# Substitutions in a minibinder against a STAS/SEC14 domain-containing protein

The target was a STAS/SEC14 domain-containing protein from a Deltaproteobacteria bacterium.

Target sequence: MSDSDDPELLIVRPGVSYAAVGNVTLMFYRDAPTVHDLKQRLPLLARVKREHPEGGALISVFEGGIFRGLPDRDARAETARQYKAHSHWLAAGALVLRGDTLEVSLVRTLLRSMILVSRGPVPMRFFSEVGGAASWSLGLLEPSAGDRLRRIAEIRNVVEAMRRETGFPEADSGRFRSSG

Starting binder sequence: MTRKEILEAFAKAIQDELDELQERAKKSGSSSPPDGVKKLSKAVKKFKKVVDDDDDNEETVKKMIKKIEKAYDSV

Predicted starting complex, target first:
Amino acid sequence: MSDSDDPELLIVRPGVSYAAVGNVTLMFYRDAPTVHDLKQRLPLLARVKREHPEGGALISVFEGGIFRGLPDRDARAETARQYKAHSHWLAAGALVLRGDTLEVSLVRTLLRSMILVSRGPVPMRFFSEVGGAASWSLGLLEPSAGDRLRRIAEIRNVVEAMRRETGFPEADSGRFRSSG
Amino acid sequence: MTRKEILEAFAKAIQDELDELQERAKKSGSSSPPDGVKKLSKAVKKFKKVVDDDDDNEETVKKMIKKIEKAYDSV
């Protein structure tokens, strides 16, 4: 983060990582984030906001199976609190889910209800691809910017790096202890 | 976990969110739920019945999920 030329990956735990690309903060999830996971992004958000006071966006990529996790009630509340706390700075929150399986439909539906219940001022929108999420988010951040295609490609590349470097959650670290 | 257990967990999570939405409507001074919240409540209730009655084959569940998603468009 102190070197804006080299986006760094913050590996929070197997299945959860964060990164920043300019004023866009990226979250990569193979597992539902816990309250602890969500609090771990706060120093990154503070740094991005300090370096980019003009505004920022969040792009969350959900790549894990539904049975790894729907965020629990406390995680949903923490997410809403963070969006509210940053609402004067955040221009966009994009959520990326790919596919049409039953599992994806369940996750999308729950996340949509979370967005509706939160009713914050930050625009939130679902996408099937990272490129679309980046394009929409950057459009809200920089309506007249001339380098949007380059920034979209940069975001896409960092998400690919996150996909490669983010491990898979172990059975014990997932929802195994809930004895489902 | 069984498929039924997963669907029940989903139904509980969605019910939690619906309860929160209804609570916020009350605090804003509204004496009756908006039509969208009412439609969503009906869709969630139907989903729970499908799961409770073991009518939860994949096609039926996907149809119910789409109904819940459409109800959110009205809220």

All structures were computer models, and all effects on binding were predicted from them rather than measured.

## Round 1: A9Q and V75I

The first round combined A9Q and V75I, which were predicted to help binding greatly. Ala9, in binder helix 1, had made no steady contact, whereas the longer, polar Gln9 rested against the target's loop residue Leu70 and hydrogen-bonded to its backbone. At the binder's C terminus, Ile75 only grazed target Leu116, against which valine had packed. Binder Glu69 also gained a salt bridge to target Arg112. The new contacts may explain the gain, although neither substitution was tested alone. This variant became the template, the best design so far.

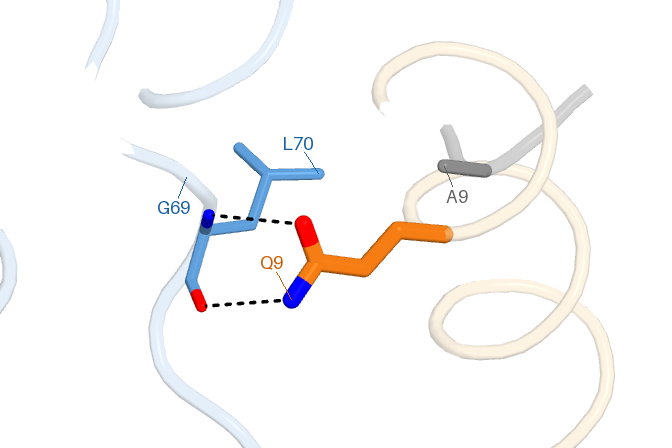
A9Q beside target Gly69 and Leu70, with the old side chain in gray, the new one in orange and target residues in blue. Here and below, any dashes link polar atoms that lie close in one sampled model; the description keeps to bonds found in a majority of the models.

## Round 2: I6Y

Put simply, I6Y made the binder stick more tightly in the prediction. In helix 1, Ile6 had touched only target Phe67. Tyr6 lay instead against Gly69 and Leu70 in the same target loop and reached the helical residues Glu103 and Leu106. The broad ring probably helped by covering both surfaces at once. I6Y was carried forward.

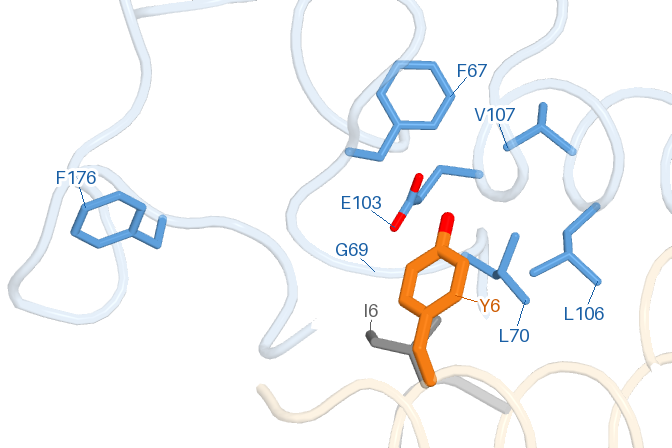
I6Y with target Phe67, Gly69, Leu70, Glu103 and Leu106.

## Round 3: Y6S and E20W

Against the template, Y6S with E20W likely lost heavily on binding. The small Ser6 kept none of the tyrosine's contacts, while Trp20, farther along helix 1, merely packed on target Val117 as glutamate had. The binder also lost the Gln9 hydrogen bond and the Glu69 salt bridge. Removal of the ring was the more plausible cause, though it was not isolated, and the template was retained.

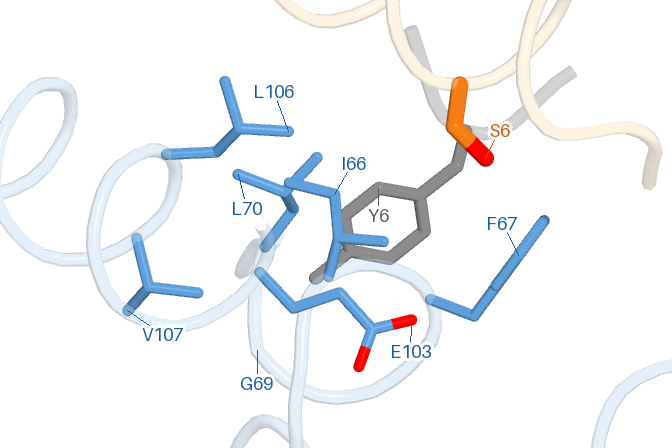
Y6S with target Gly69, Leu70, Glu103 and Leu106.

## Round 4: L7S, E17P and R24K

In this model, L7S, E17P and R24K appeared to leave the binder much worse at binding. All three lay in helix 1. Ser7 gave up the leucine's hydrophobic contact with target Leu106. Pro17 still touched target Ser113 but lost the glutamate's salt bridge to Arg76 and its packing on Val117; proline also tends to disrupt helices. Lys24 kept the arginine's hydrogen bond to the target Val117 backbone. The first two substitutions seemed the likelier liabilities, and none was kept.

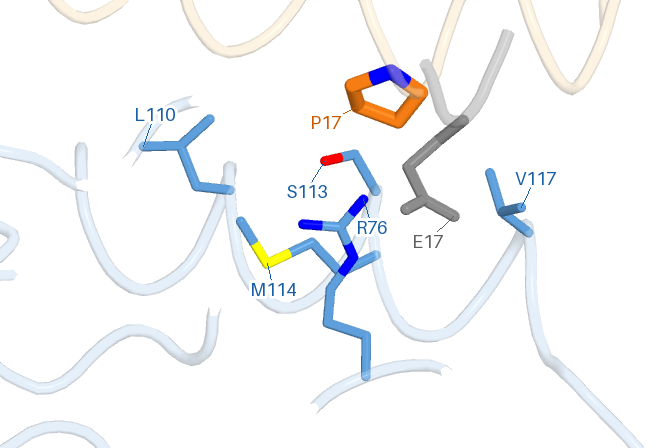
E17P with target Arg76, Ser113 and Val117.

## Round 5: Y6F and I65W

The interaction made by the Y6F/I65W variant kept about the template's predicted strength. Phe6 retained contact with target Leu70, Glu103 and Leu106 and added Ile66, Phe67 and Val107. In helix 3, Ile65 had packed on target Leu106; Trp65 also reached Leu102 and Ser105 and hydrogen-bonded to Thr109. However, binder Leu7 and Phe10 lost their contacts with target Leu106 and Leu70, respectively, so gains and losses may have cancelled. The template was unchanged.

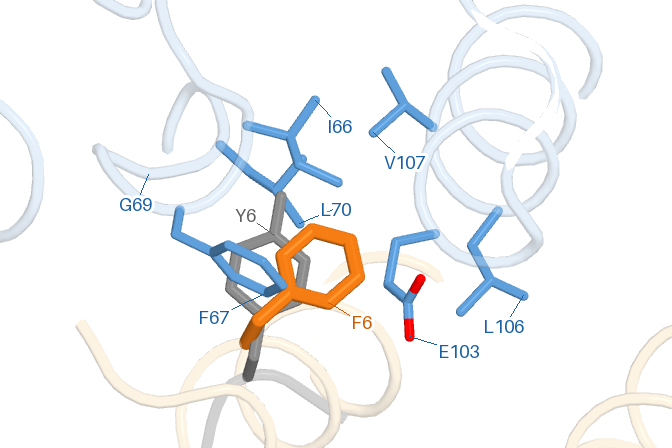
Y6F with target Ile66, Phe67, Leu70, Glu103, Leu106 and Val107.

## Round 6: A13I and E17K

This round paired A13I with E17K, which were predicted to hurt binding severely. The variant could not be placed reliably on the target, so its contacts were unknown. In the template's helix 1, Ala13 sat against target Leu110 and Glu17 formed a salt bridge with Arg76. Isoleucine may have crowded the first site, and lysine would have brought a positive charge near the arginine. Both were discarded.

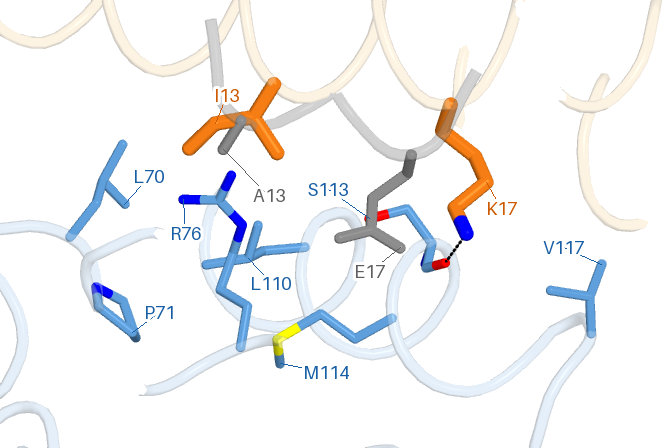
The A13I and E17K sites with target Arg76, Leu110, Ser113 and Val117.

## Round 7: I65A

In short, I65A was expected to make the binder stick less tightly. Ile65 had packed from helix 3 onto target Leu106, whereas Ala65 only brushed Leu106 and Thr109. Binder Ile14, Phe47 and Ile68 picked up contacts, but Leu7, Leu21 and Glu69 lost some. A methyl group was probably too small to cover this hydrophobic part of the target, and Ile65 was retained.

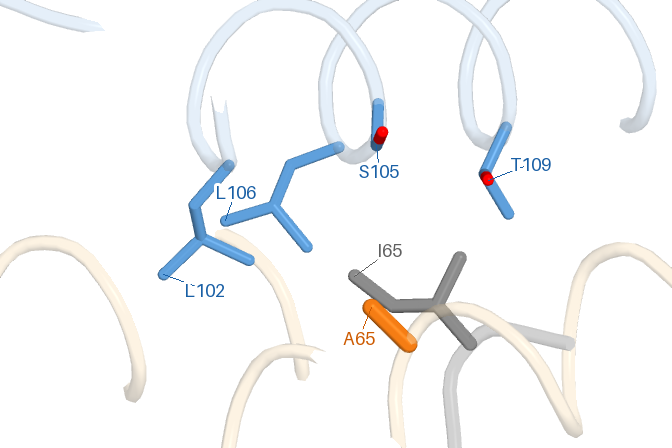
I65A with target Leu102, Ser105, Leu106 and Thr109.

## Round 8: E20F, L21I and Y72N

Compared with the template, E20F, L21I and Y72N likely lost on binding by a wide margin. Phe20 and Ile21, in helix 1, touched target Val117 as their predecessors had. In helix 3, Tyr72 had spanned target Thr109, Arg112, Ser113 and Leu116 and hydrogen-bonded to the Thr109 backbone. The shorter Asn72 packed only on Leu116, with a hydrogen bond to Ser113. This reduced coverage was the most evident explanation, and the set was not adopted.

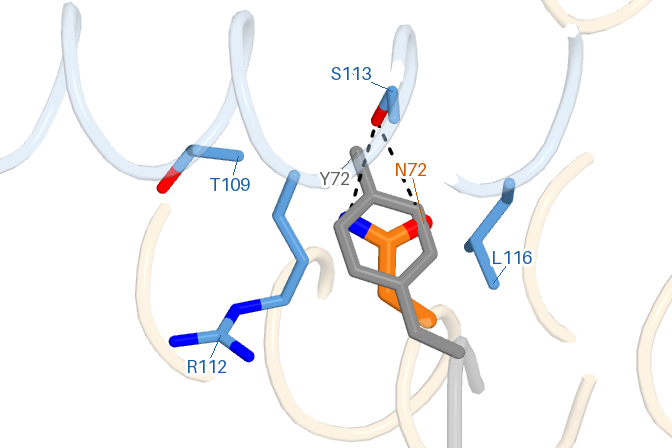
Y72N with target Thr109, Arg112, Ser113 and Leu116.

## Round 9: R3K

As modelled, R3K appeared to leave the binder no better or worse at binding. Near the start of helix 1, arginine and lysine each made only glancing contact with target Leu102. Exchanging one long, positive side chain for another probably mattered little at this peripheral site. The template kept Arg3.

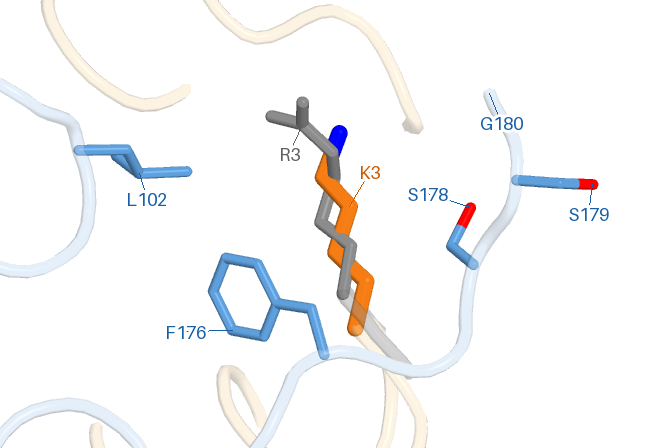
R3K with target Leu102 and Phe176.

## Round 10: Q9M

The interaction made by the Q9M variant roughly matched the template in computed strength. Like glutamine, Met9 reached from helix 1 to target Gly69 and Leu70, but it lacked the hydrogen bond to the Leu70 backbone. That bond therefore seemed dispensable when packing was preserved, although a new bond from binder Arg24 to the target Leu116 backbone may have compensated. Gln9 stayed.

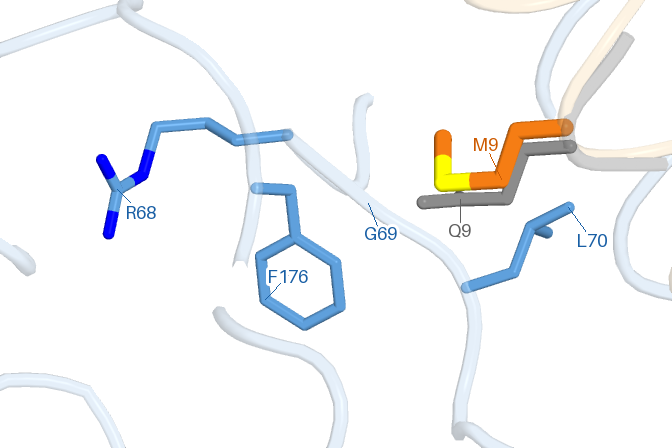
Q9M with target Gly69 and Leu70.

## Round 11: D19E and V61Y

Next came D19E and V61Y, which together were predicted to help binding. In helix 1, Asp19 had made no steady contact, and the longer Glu19 just reached target Arg73. In helix 3, Tyr61 packed on target Leu102, as valine had. Nearby, binder Lys62 gained a hydrogen bond to the target Asp100 backbone, and Ile65 gained contact with Ser105. The larger ring may have seated helix 3 better, but the substitutions were not separated. Both entered the template.

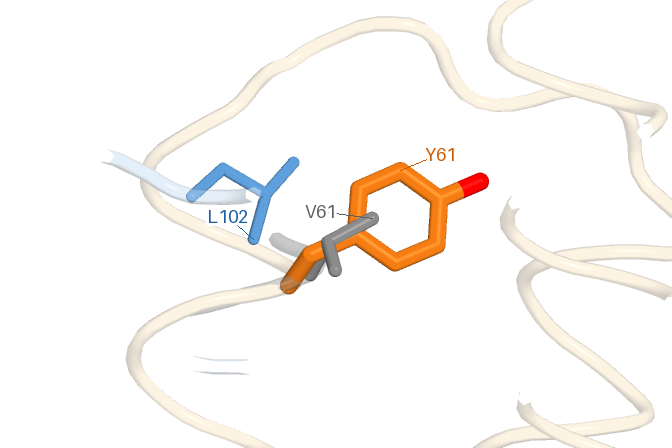
V61Y with target Leu102.

## Round 12: D16E and Y61I

Simply stated, D16E with Y61I made the binder stick less tightly in the model. Asp16, in helix 1, had formed salt bridges with target Arg73 and Arg76, whereas Glu16 kept only the bridge to Arg76. Ile61 still touched target Leu102, but the bridge from binder Glu69 to Arg112 disappeared. Either a poorer fit of the longer acid or the loss of the ring could have been responsible. Neither substitution was kept.

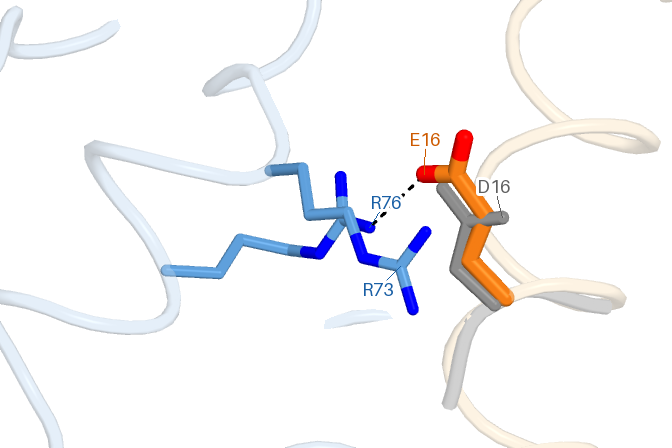
D16E with target Arg73 and Arg76.

## Round 13: Q9E, D16E and E69R

Against the template, Q9E, D16E and E69R likely bound far more weakly. Glu9 lost the backbone hydrogen bond and most contact with target Leu70, and Glu16 again lacked the bridge to Arg73. In helix 3, Glu69 had hydrogen-bonded to target Thr109 and paired with Arg112; Arg69 did neither and only skimmed Ser105 and Thr109. Reversing the charge opposite an arginine plausibly added to the other losses. The template was retained.

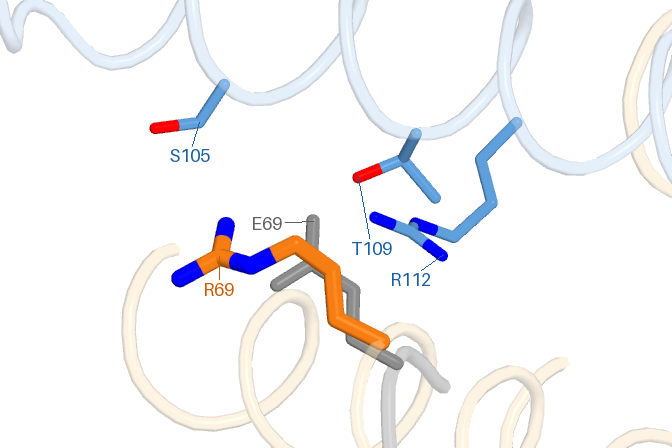
E69R with target Ser105, Thr109 and Arg112.

## Round 14: A13E and K62Y

In this model, A13E and K62Y appeared to leave the binder much worse at binding. Glu13 kept the alanine's contact with target Leu110 and added a salt bridge to Arg76 and a hydrogen bond to the Arg73 backbone. In helix 3, Tyr62 gained a further hydrogen bond to target Asp100 but left Leu102. Meanwhile, binder Asp16 and Glu69 lost their bridges to Arg76 and Arg112. Glu13 may have competed with Asp16, and it also placed a negative charge against target Asp72. Both substitutions were dropped.

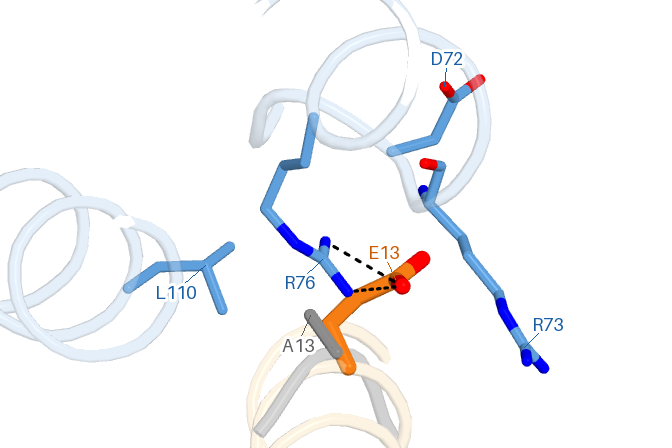
A13E with target Asp72, Arg73, Arg76 and Leu110.

## Round 15: R24Q, E58D and Y72M

The interaction made by the R24Q/E58D/Y72M variant gained predicted strength over the template. In helix 1, Gln24 preserved the hydrogen bond to the target Val117 backbone while removing a positive charge from the vicinity of target Arg119. In helix 3, Asp58 touched target Leu102 as glutamate had. The flexible Met72 covered target Thr109, Arg112, Ser113 and Leu116 without the tyrosine's hydrogen bond. The contacts did not clearly explain the gain, and all three substitutions were carried forward.

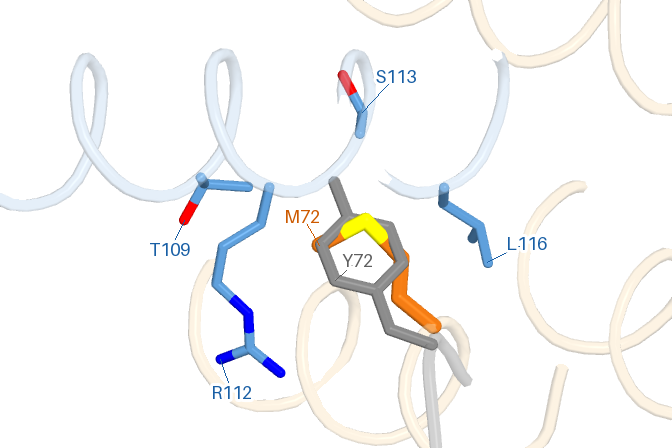
Y72M with target Thr109, Arg112, Ser113 and Leu116.

## The best design and what the target favors

The round 15 variant was the best overall, with a confidently modelled interface and far better predicted binding than the starting design. It carried I6Y, A9Q, D19E, R24Q, E58D, V61Y, Y72M and V75I.

Final binder sequence: MTRKEYLEQFAKAIQDELEELQEQAKKSGSSSPPDGVKKLSKAVKKFKKVVDDDDDNDETYKKMIKKIEKAMDSI

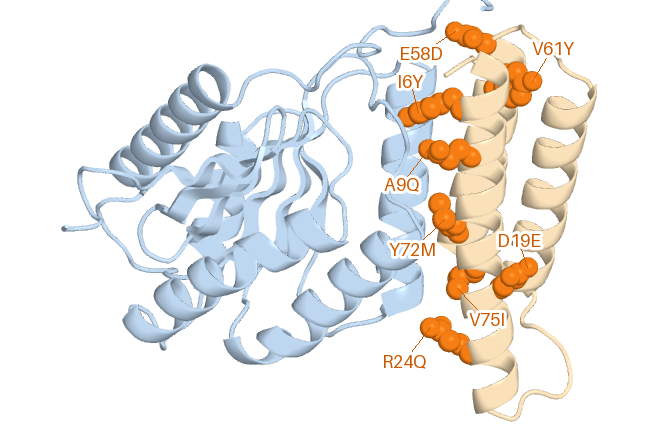
The final complex, with the target in pale blue, the binder in pale orange and side chains that differ from the start as orange spheres.

The predictions favored hydrophobic coverage of target Leu70, Leu102, Leu106 and Leu110 by binder helices 1 and 3. The clearest evidence supported an aromatic ring at binder position 6 and a bulky hydrophobic residue at 65. Leu7, Phe10, Ile14 and Tyr61 completed this surface. Position 9 accepted glutamine or methionine, and position 72 suited tyrosine or methionine, both long enough to span target Thr109 to Leu116.

Around this core, the models favored acidic binder residues opposite the target's arginines: Asp16 for Arg73 and Arg76, Glu17 for Arg76, and Glu69 and Asp73 for Arg112.

The predictions argued against shrinking position 65 and, less certainly because the substitutions came in groups, against small polar residues at 6, 7 or 72, enlarging Ala13, lengthening Asp16, proline at 17, and positive charge at 17 or 69. Additional contacts brought no predicted benefit in rounds 5 and 14, where established ones were displaced.